We start with a 79-residue minibinder that rests its first and third helices against a largely helical surface of its target, a MAE-28990/MAE-18760-like HEPN domain-containing protein from Alphaproteobacteria. Every complex here is modelled, and every binding outcome is a prediction drawn from those models.

Here is the target: MRSPLDVITDDLSWREAELGSLKLLLSRNDVSDHQKVVLLRASWSLLYAHYEGFSKTSLAVFYDYAKRAVTRCGMLPVKTRLFALDKKIKRLRSLSSEPLLGELENFTASFYDPTPDFPEVDTKSNLWPNVLEDLLSDADIKIDTLDTHRVKISTLVKRRNNIAHGKRDIVAEVSYYWGFEAAVYDVMYEMAFRIDERLKSAPYA

And here is the starting design: MRFERHLELAEEFRPVLDAELREGARDGDGKPDYDPVRAALEAKYRRLLNDPSFDPEDRAALEFVMNYFERRAARKVGR

Here is the predicted structure of the unmutated complex.
Amino acid sequence: MRSPLDVITDDLSWREAELGSLKLLLSRNDVSDHQKVVLLRASWSLLYAHYEGFSKTSLAVFYDYAKRAVTRCGMLPVKTRLFALDKKIKRLRSLSSEPLLGELENFTASFYDPTPDFPEVDTKSNLWPNVLEDLLSDADIKIDTLDTHRVKISTLVKRRNNIAHGKRDIVAEVSYYWGFEAAVYDVMYEMAFRIDERLKSAPYA
Amino acid sequence: MRFERHLELAEEFRPVLDAELREGARDGDGKPDYDPVRAALEAKYRRLLNDPSFDPEDRAALEFVMNYFERRAARKVGR
């Protein structure tokens, strides 16, 4: 079985290759100013796509390995257990007294003894920094580069939204864009390290 | 930018950081003093971090790894 880090590294490899290719295109001298503006608009959209796509994929890898590492939901830390049980807890909250008592009579067998079945990671319509923090918090993960780059990541989400909704957003200089690329790499790379670190700690290792 | 390069540097850096945390300066409570640990690590690698001829991607990876381990060490030192 492949290590989590090997799977994550493979996913980063194609994203790195795509962003690297965009960087080379943006650096060409034989591209008109108009063409560079079009390439920059595309680059902003693809940078966000990699930020969101990697965040979703790396957390999916985390939960795939976490569910294989524990035999019962009861072994999970509280936040991660709540994520695994989200649907069941919502159902309990909606029950009247008689069916609720029936569920409580089987609580251990229904909630703690089953193998975890994690829901799909939901990045929402927009992966704002606070949305990503909430997703990571379910896994007991905090990344410091998201705090460091909060303004840049928020700006990236906003610009992608404007471009995706057909607005003629004013695209900044190429050097301005590279600062955002660097911030996304910082966030993605720390996320990879923290996920690997989390899986090497109890209850997963 | 390559994640594999970050992994390579992290594995080289880990024993250096662990040694500095074991043998570095202590605060008034006897716990590792984190500011001297950062200063020692920067002193060992500052020449490379500030050398304009040093490969920019290797410099970025080294900066990331130093910051990552510095913050990880702060979490392991008692709070």

On helix 1, the binder's Phe3 settles among the target's Leu5, Thr9, Leu12, Tyr189, Ala192 and Phe193, while its backbone hydrogen-bonds to target Glu16 and Tyr189. The binder's His6, Leu7, Ala10, Phe64 and Tyr68 gather around that same Phe193. Farther along helix 3, binder Arg72 and Arg75 form salt bridges with target Glu197 and Asp144, respectively. Each mutant is made from the running best and compared with it.

## Mutant 1: V37T

Binder Val37 sits on helix 2 and has no lasting contact with the target. With threonine there, the prediction is essentially unchanged. The new side chain is similar in size and also stays clear of the target, which probably explains why. We keep valine.

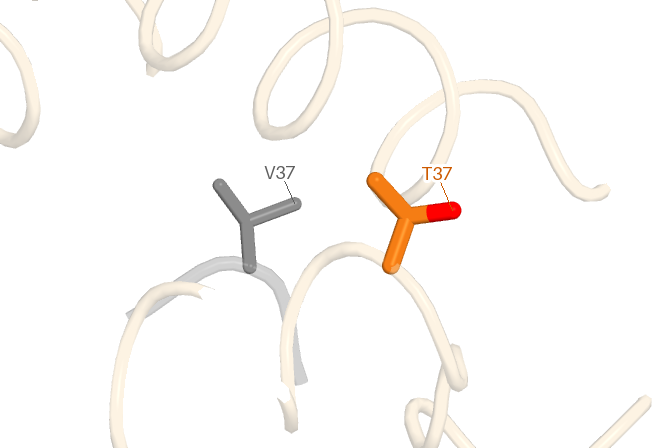
V37T, with the old binder laid onto the new pose, the old side chain gray and the new one orange; target residues are blue in close-ups, though none is near enough here. Throughout, dashed lines are the polar contacts of just the one model drawn; only those that persist from model to model count as bonds in the text.

## Mutant 2: H6F

Now to the interface, where binder His6 lies against target Tyr189 and Phe193. Phenylalanine is expected to hurt badly. The mutant cannot be placed reliably on the target, so we have no new contacts to read. An aromatic ring alone seems insufficient, and histidine's smaller size or polar nitrogens may matter. Histidine stays.

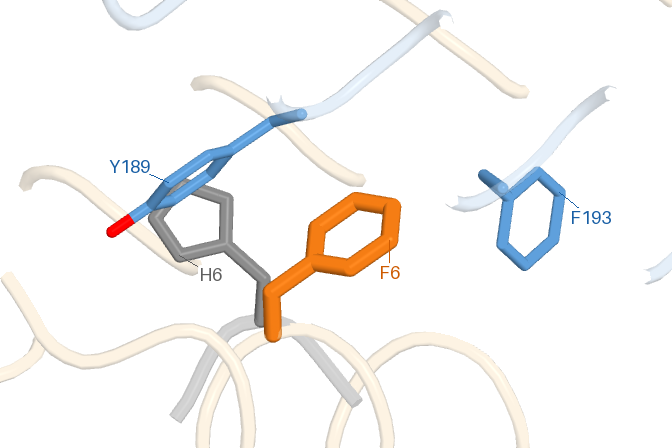
H6F, with target Tyr189 and Phe193.

## Mutant 3: E4L

Binder Glu4, on helix 1, touches target Thr9. The leucine mutant comes out far behind in the prediction, and its position on the target is uncertain. Perhaps this spot near the start of the helix needs a polar side chain that is comfortable in water. We set this mutant aside.

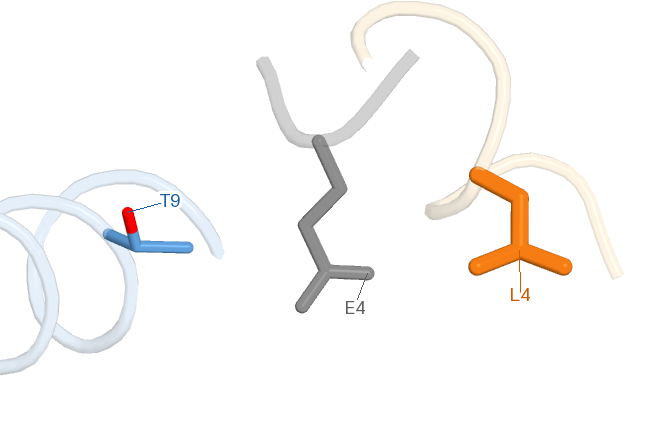
E4L laid onto the earlier design's pose, with target Thr9.

## Mutant 4: H6P

We return to binder His6, beside target Tyr189 and Phe193, this time with proline. The result is expected to be a much weaker binder, and no dependable arrangement emerges. Proline lacks the backbone hydrogen that a helix uses, so it may distort helix 1. Since phenylalanine also fares poorly, losing histidine itself may be part of the cost. The starting design remains the running best.

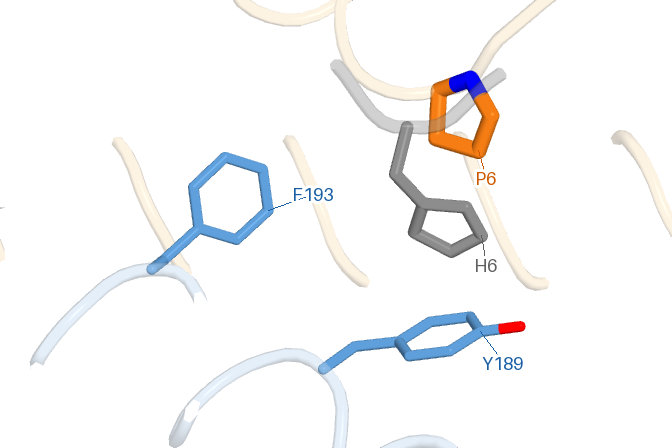
H6P laid onto the earlier design's pose, with target Tyr189 and Phe193.

## Mutant 5: L49N

Binder Leu49 is on helix 2, with no regular partner on the target. Asparagine is expected to help a great deal, and this mutant becomes the running best.

Asn49 makes no lasting contact either. Elsewhere, binder Met1 leaves target Tyr185 and Tyr189 for Leu12, Ser13 and Glu16. The substitution may act through the binder's own fold, but the contacts do not establish a cause.

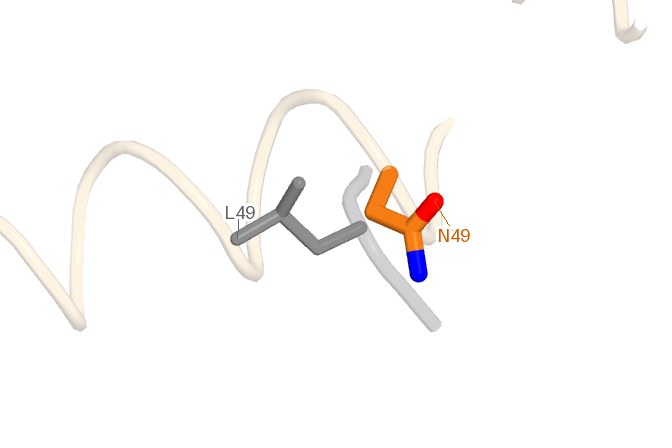
L49N, with the old binder laid onto the new pose and no target residue near enough to draw.

## Mutant 6: E4Q/A19R

Here two substitutions arrive together on the binder's helix 1, where Glu4 touches target Thr9 and Ala19 lies outside the interface. The pair comes out ahead in the prediction, and we carry both forward.

Neither new side chain holds a contact with the target. However, binder Arg2 gains a hydrogen bond to target Tyr189, and binder His6 rests on target Phe193 as it does in the starting design. Glutamine fits the idea that position 4 prefers polarity, but we cannot credit either substitution alone.

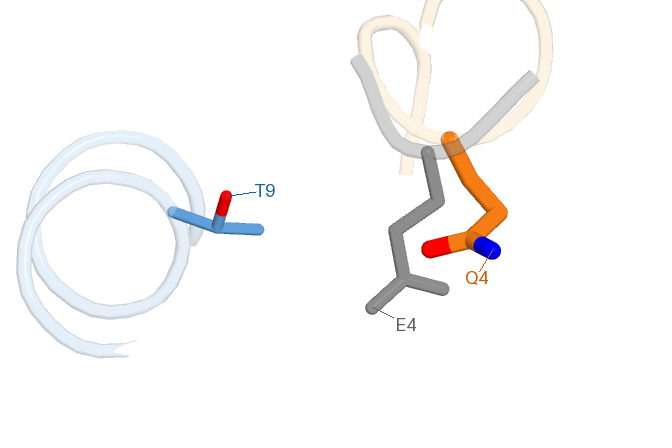
E4Q, with target Thr9.

## Mutant 7: D55T

Binder Asp55 lies in a loop and does not engage the target. The threonine mutant comes out about level in the prediction. Thr55 is likewise uninvolved, so the charge here seems to matter little. Binder His6 slips off target Phe193 at no apparent cost. We keep aspartate.

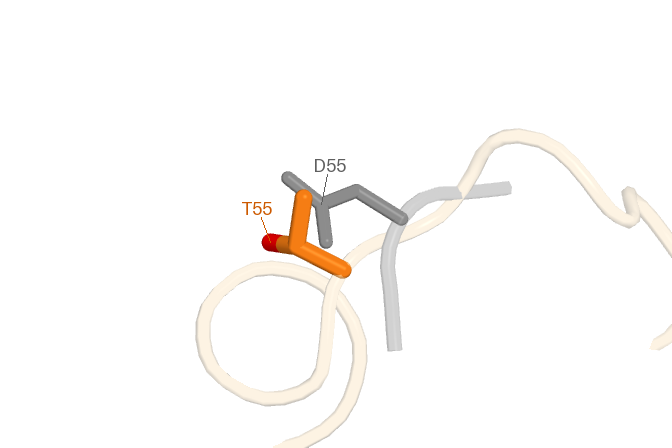
D55T, with no target residue near enough to draw.

## Mutant 8: F54L

Next door in that loop, binder Phe54 also lacks a consistent target contact. Leucine is expected to neither help nor hurt. It picks up no contact, and one hydrophobic side chain can presumably stand in for the other. The running best is unchanged.

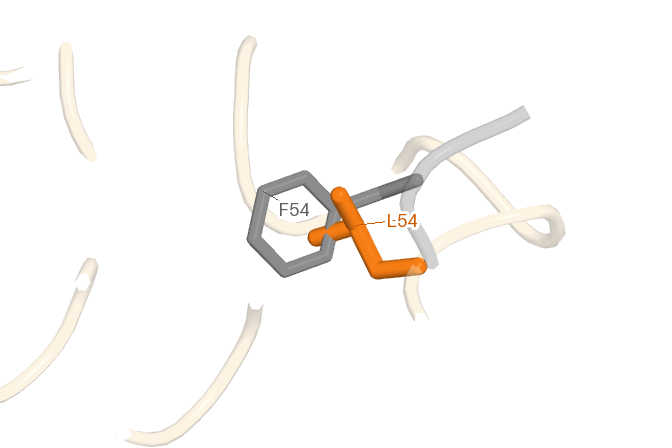
F54L, with no target residue within drawing range.

## Mutant 9: Y68Q

On helix 3, binder Tyr68 lies against target Glu190, Phe193 and Arg194 and hydrogen-bonds to Glu197. With glutamine, predicted binding stays about the same.

Of those partners, Gln68 keeps only Glu190. Binder Arg72 shifts its packing from target Arg194 to Glu197, binder Arg75 moves against Arg194, and binder Arg2 loses its hydrogen bond to target Tyr189. The tyrosine's contacts appear dispensable, or the rearrangement may compensate for them. We do not adopt the substitution.

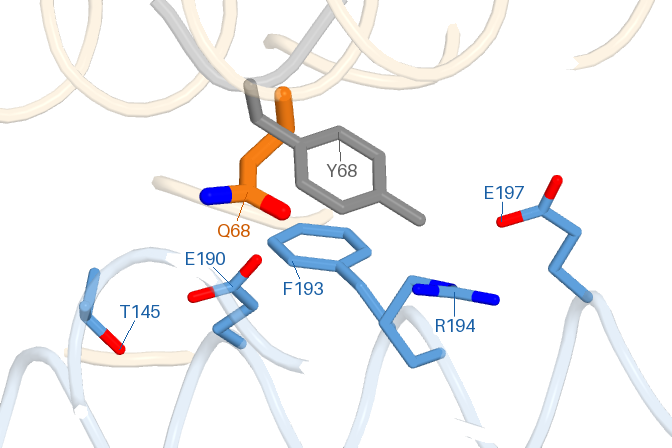
Y68Q, with target Thr145, Glu190, Phe193, Arg194 and Glu197.

## Mutant 10: L7T

Binder Leu7, on helix 1, meets target Leu5. Threonine makes little difference to the prediction. It still reaches Leu5, perhaps through its methyl group, which may be all this contact needs. Binder Met1 also lets go of target Thr9, Leu12 and Ser13 without evident penalty. Leucine stays.

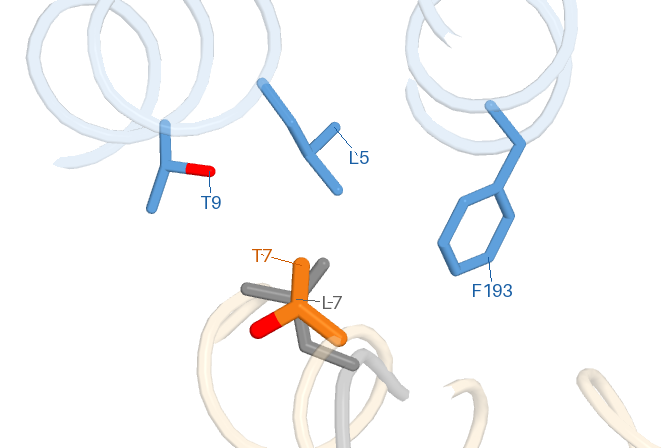
L7T, with target Leu5, Thr9 and Phe193.

## Mutant 11: F3W

In the running best, binder Phe3 nestles against target Leu12, Tyr189, Ala192 and Phe193, with its backbone bonded to Glu16. The tryptophan mutant is expected to bind about equally well.

Trp3 retains those contacts and adds packing and a hydrogen bond with target Thr9. Meanwhile, binder Met1 loses target Thr9 and Leu12, and binder Arg2 loses its hydrogen bond to target Tyr189. The pocket seems to accept a larger ring, with gains and losses possibly cancelling. We keep phenylalanine.

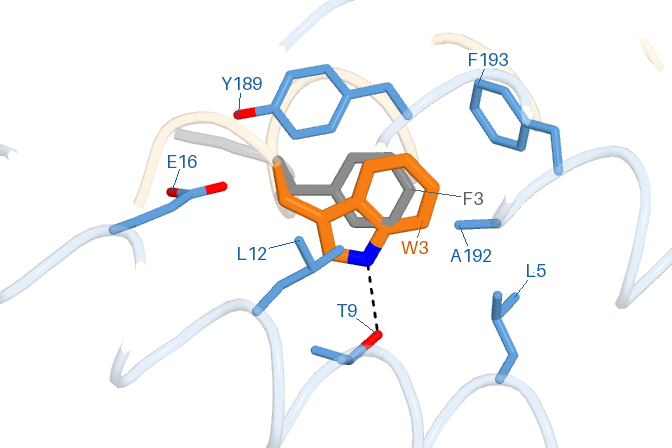
F3W, with target Leu5, Thr9, Leu12, Glu16, Tyr189, Ala192 and Phe193.

## Mutant 12: Y68L

Back to binder Tyr68, which contacts target Glu190, Phe193, Arg194 and Glu197. With leucine, the design is expected to be a stronger binder, and it becomes the running best.

Leu68 touches only target Phe193. Binder Arg72 again moves away from the like-charged target Arg194 to lie against Glu197, while binder Arg75 approaches Arg194 and leaves target Lys142. Glutamine produces much the same shuffle without a benefit, so the difference may be leucine's compact, hydrophobic fit against Phe193.

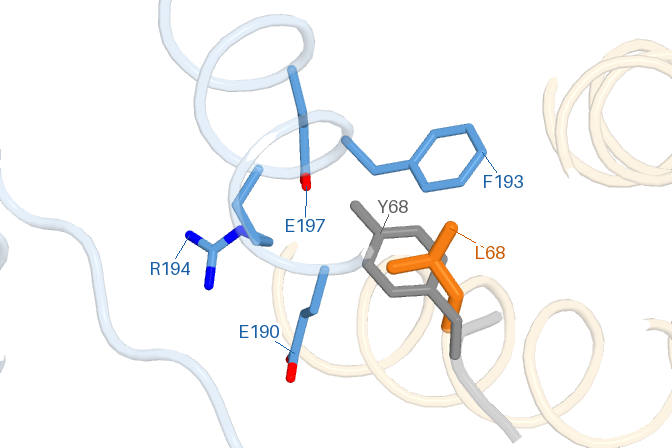
Y68L, with target Glu190, Phe193, Arg194 and Glu197.

## Mutant 13: F3M/F64I

Binder Phe3 fills its mostly hydrophobic pocket, while binder Phe64, on helix 3, covers target Asp186, Tyr189, Glu190 and Phe193. Replacing both is expected to hurt severely. The model gives no trustworthy placement. Removing both rings probably strips packing from target Tyr189 and Phe193, though we cannot divide the blame. Neither substitution is kept.

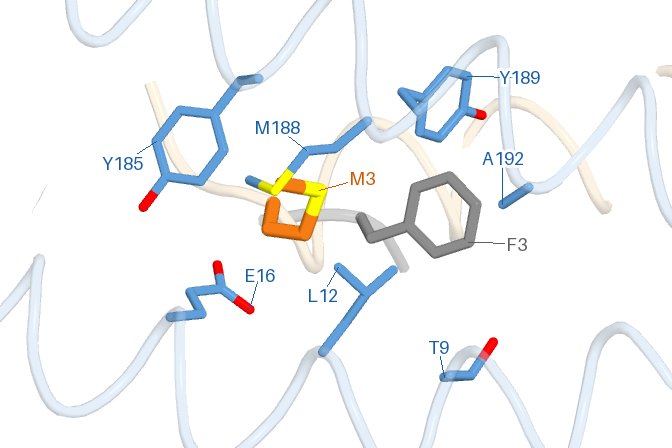
F3M, with target Thr9, Leu12, Glu16, Tyr185, Met188, Tyr189 and Ala192.

## Mutant 14: F3M/R72K

The same pocket substitution now accompanies one at binder Arg72, which forms a salt bridge with target Glu197. This mutant lands far behind in the prediction.

Binder Met3 keeps target Thr9, Tyr189, Phe193 and the backbone bond to Glu16, but loses Leu5, Leu12 and Ala192. Binder Lys72 touches Glu197 without the salt bridge. Binder Met1 also leaves target Leu12 and Glu16, as binder Arg2 settles against the latter. An underfilled pocket and the missing bridge could both contribute. We discard the pair.

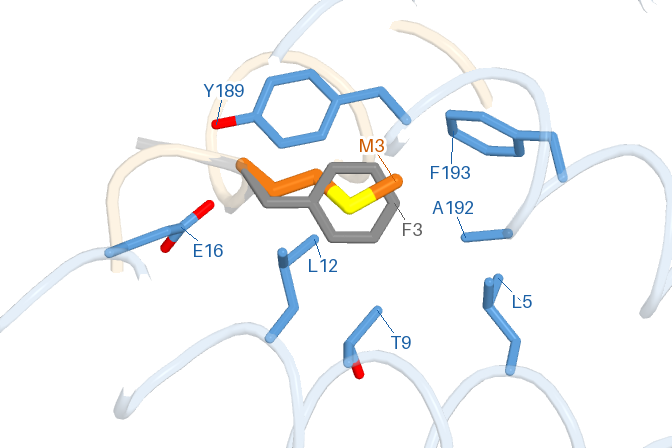
F3M, with target Leu5, Thr9, Leu12, Glu16, Tyr189, Ala192 and Phe193.

## Mutant 15: R72E

This substitution reverses the charge of binder Arg72, the partner of target Glu197. The mutant is expected to be a weaker binder. Glu72 still lies against Glu197, so repulsion probably replaces attraction, and a new contact between binder Leu68 and target Arg194 does not make up for it. Arginine stays.

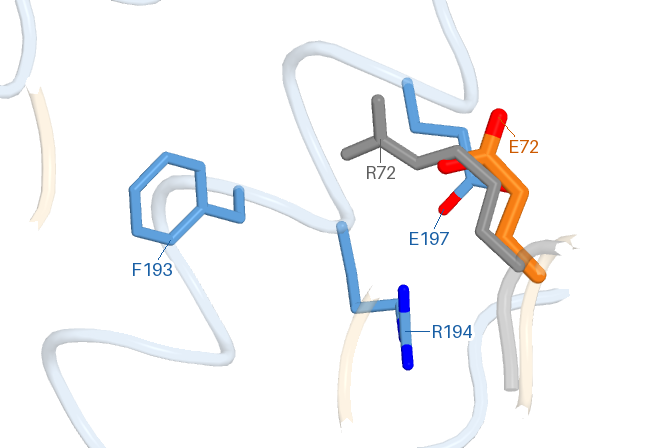
R72E, with target Phe193, Arg194 and Glu197.

## What the predictions favor

The overall best is mutant 12, which carries E4Q/A19R/L49N/Y68L. It is expected to be a much stronger binder than the starting design, and its interface is modelled with confidence.

Here is its sequence: MRFQRHLELAEEFRPVLDRELREGARDGDGKPDYDPVRAALEAKYRRLNNDPSFDPEDRAALEFVMNLFERRAARKVGR

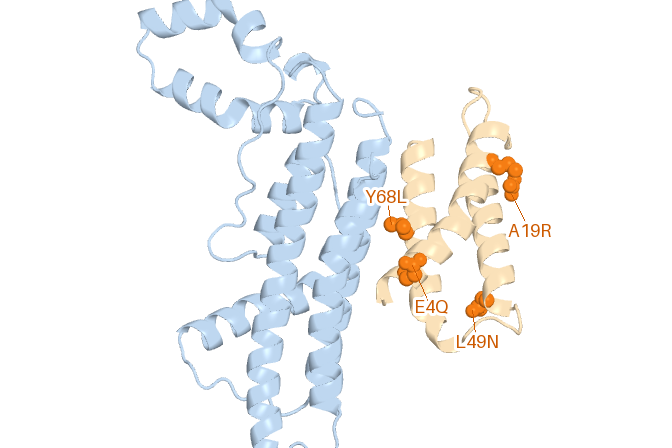
The whole final complex, with the target pale blue, the binder pale orange and the side chains of E4Q/A19R/L49N/Y68L as orange spheres.

So what does this target want? The predictions favor a mostly hydrophobic cover over its Tyr189 and Phe193. On the binder, that means an aromatic ring at position 3, histidine at 6 and leucine at 68. Phe64 belongs to that cover too, although it is never changed alone, while position 7 accepts leucine or threonine.

Around this core, they favor arginine at binder position 72, facing target Glu197, and asparagine at 49 for reasons the contacts leave open. Glutamine at 4 and arginine at 19 are favored as a pair. They argue against phenylalanine or proline at 6, leucine at 4, a negative charge at 72, and methionine at 3, at least in the combinations tried.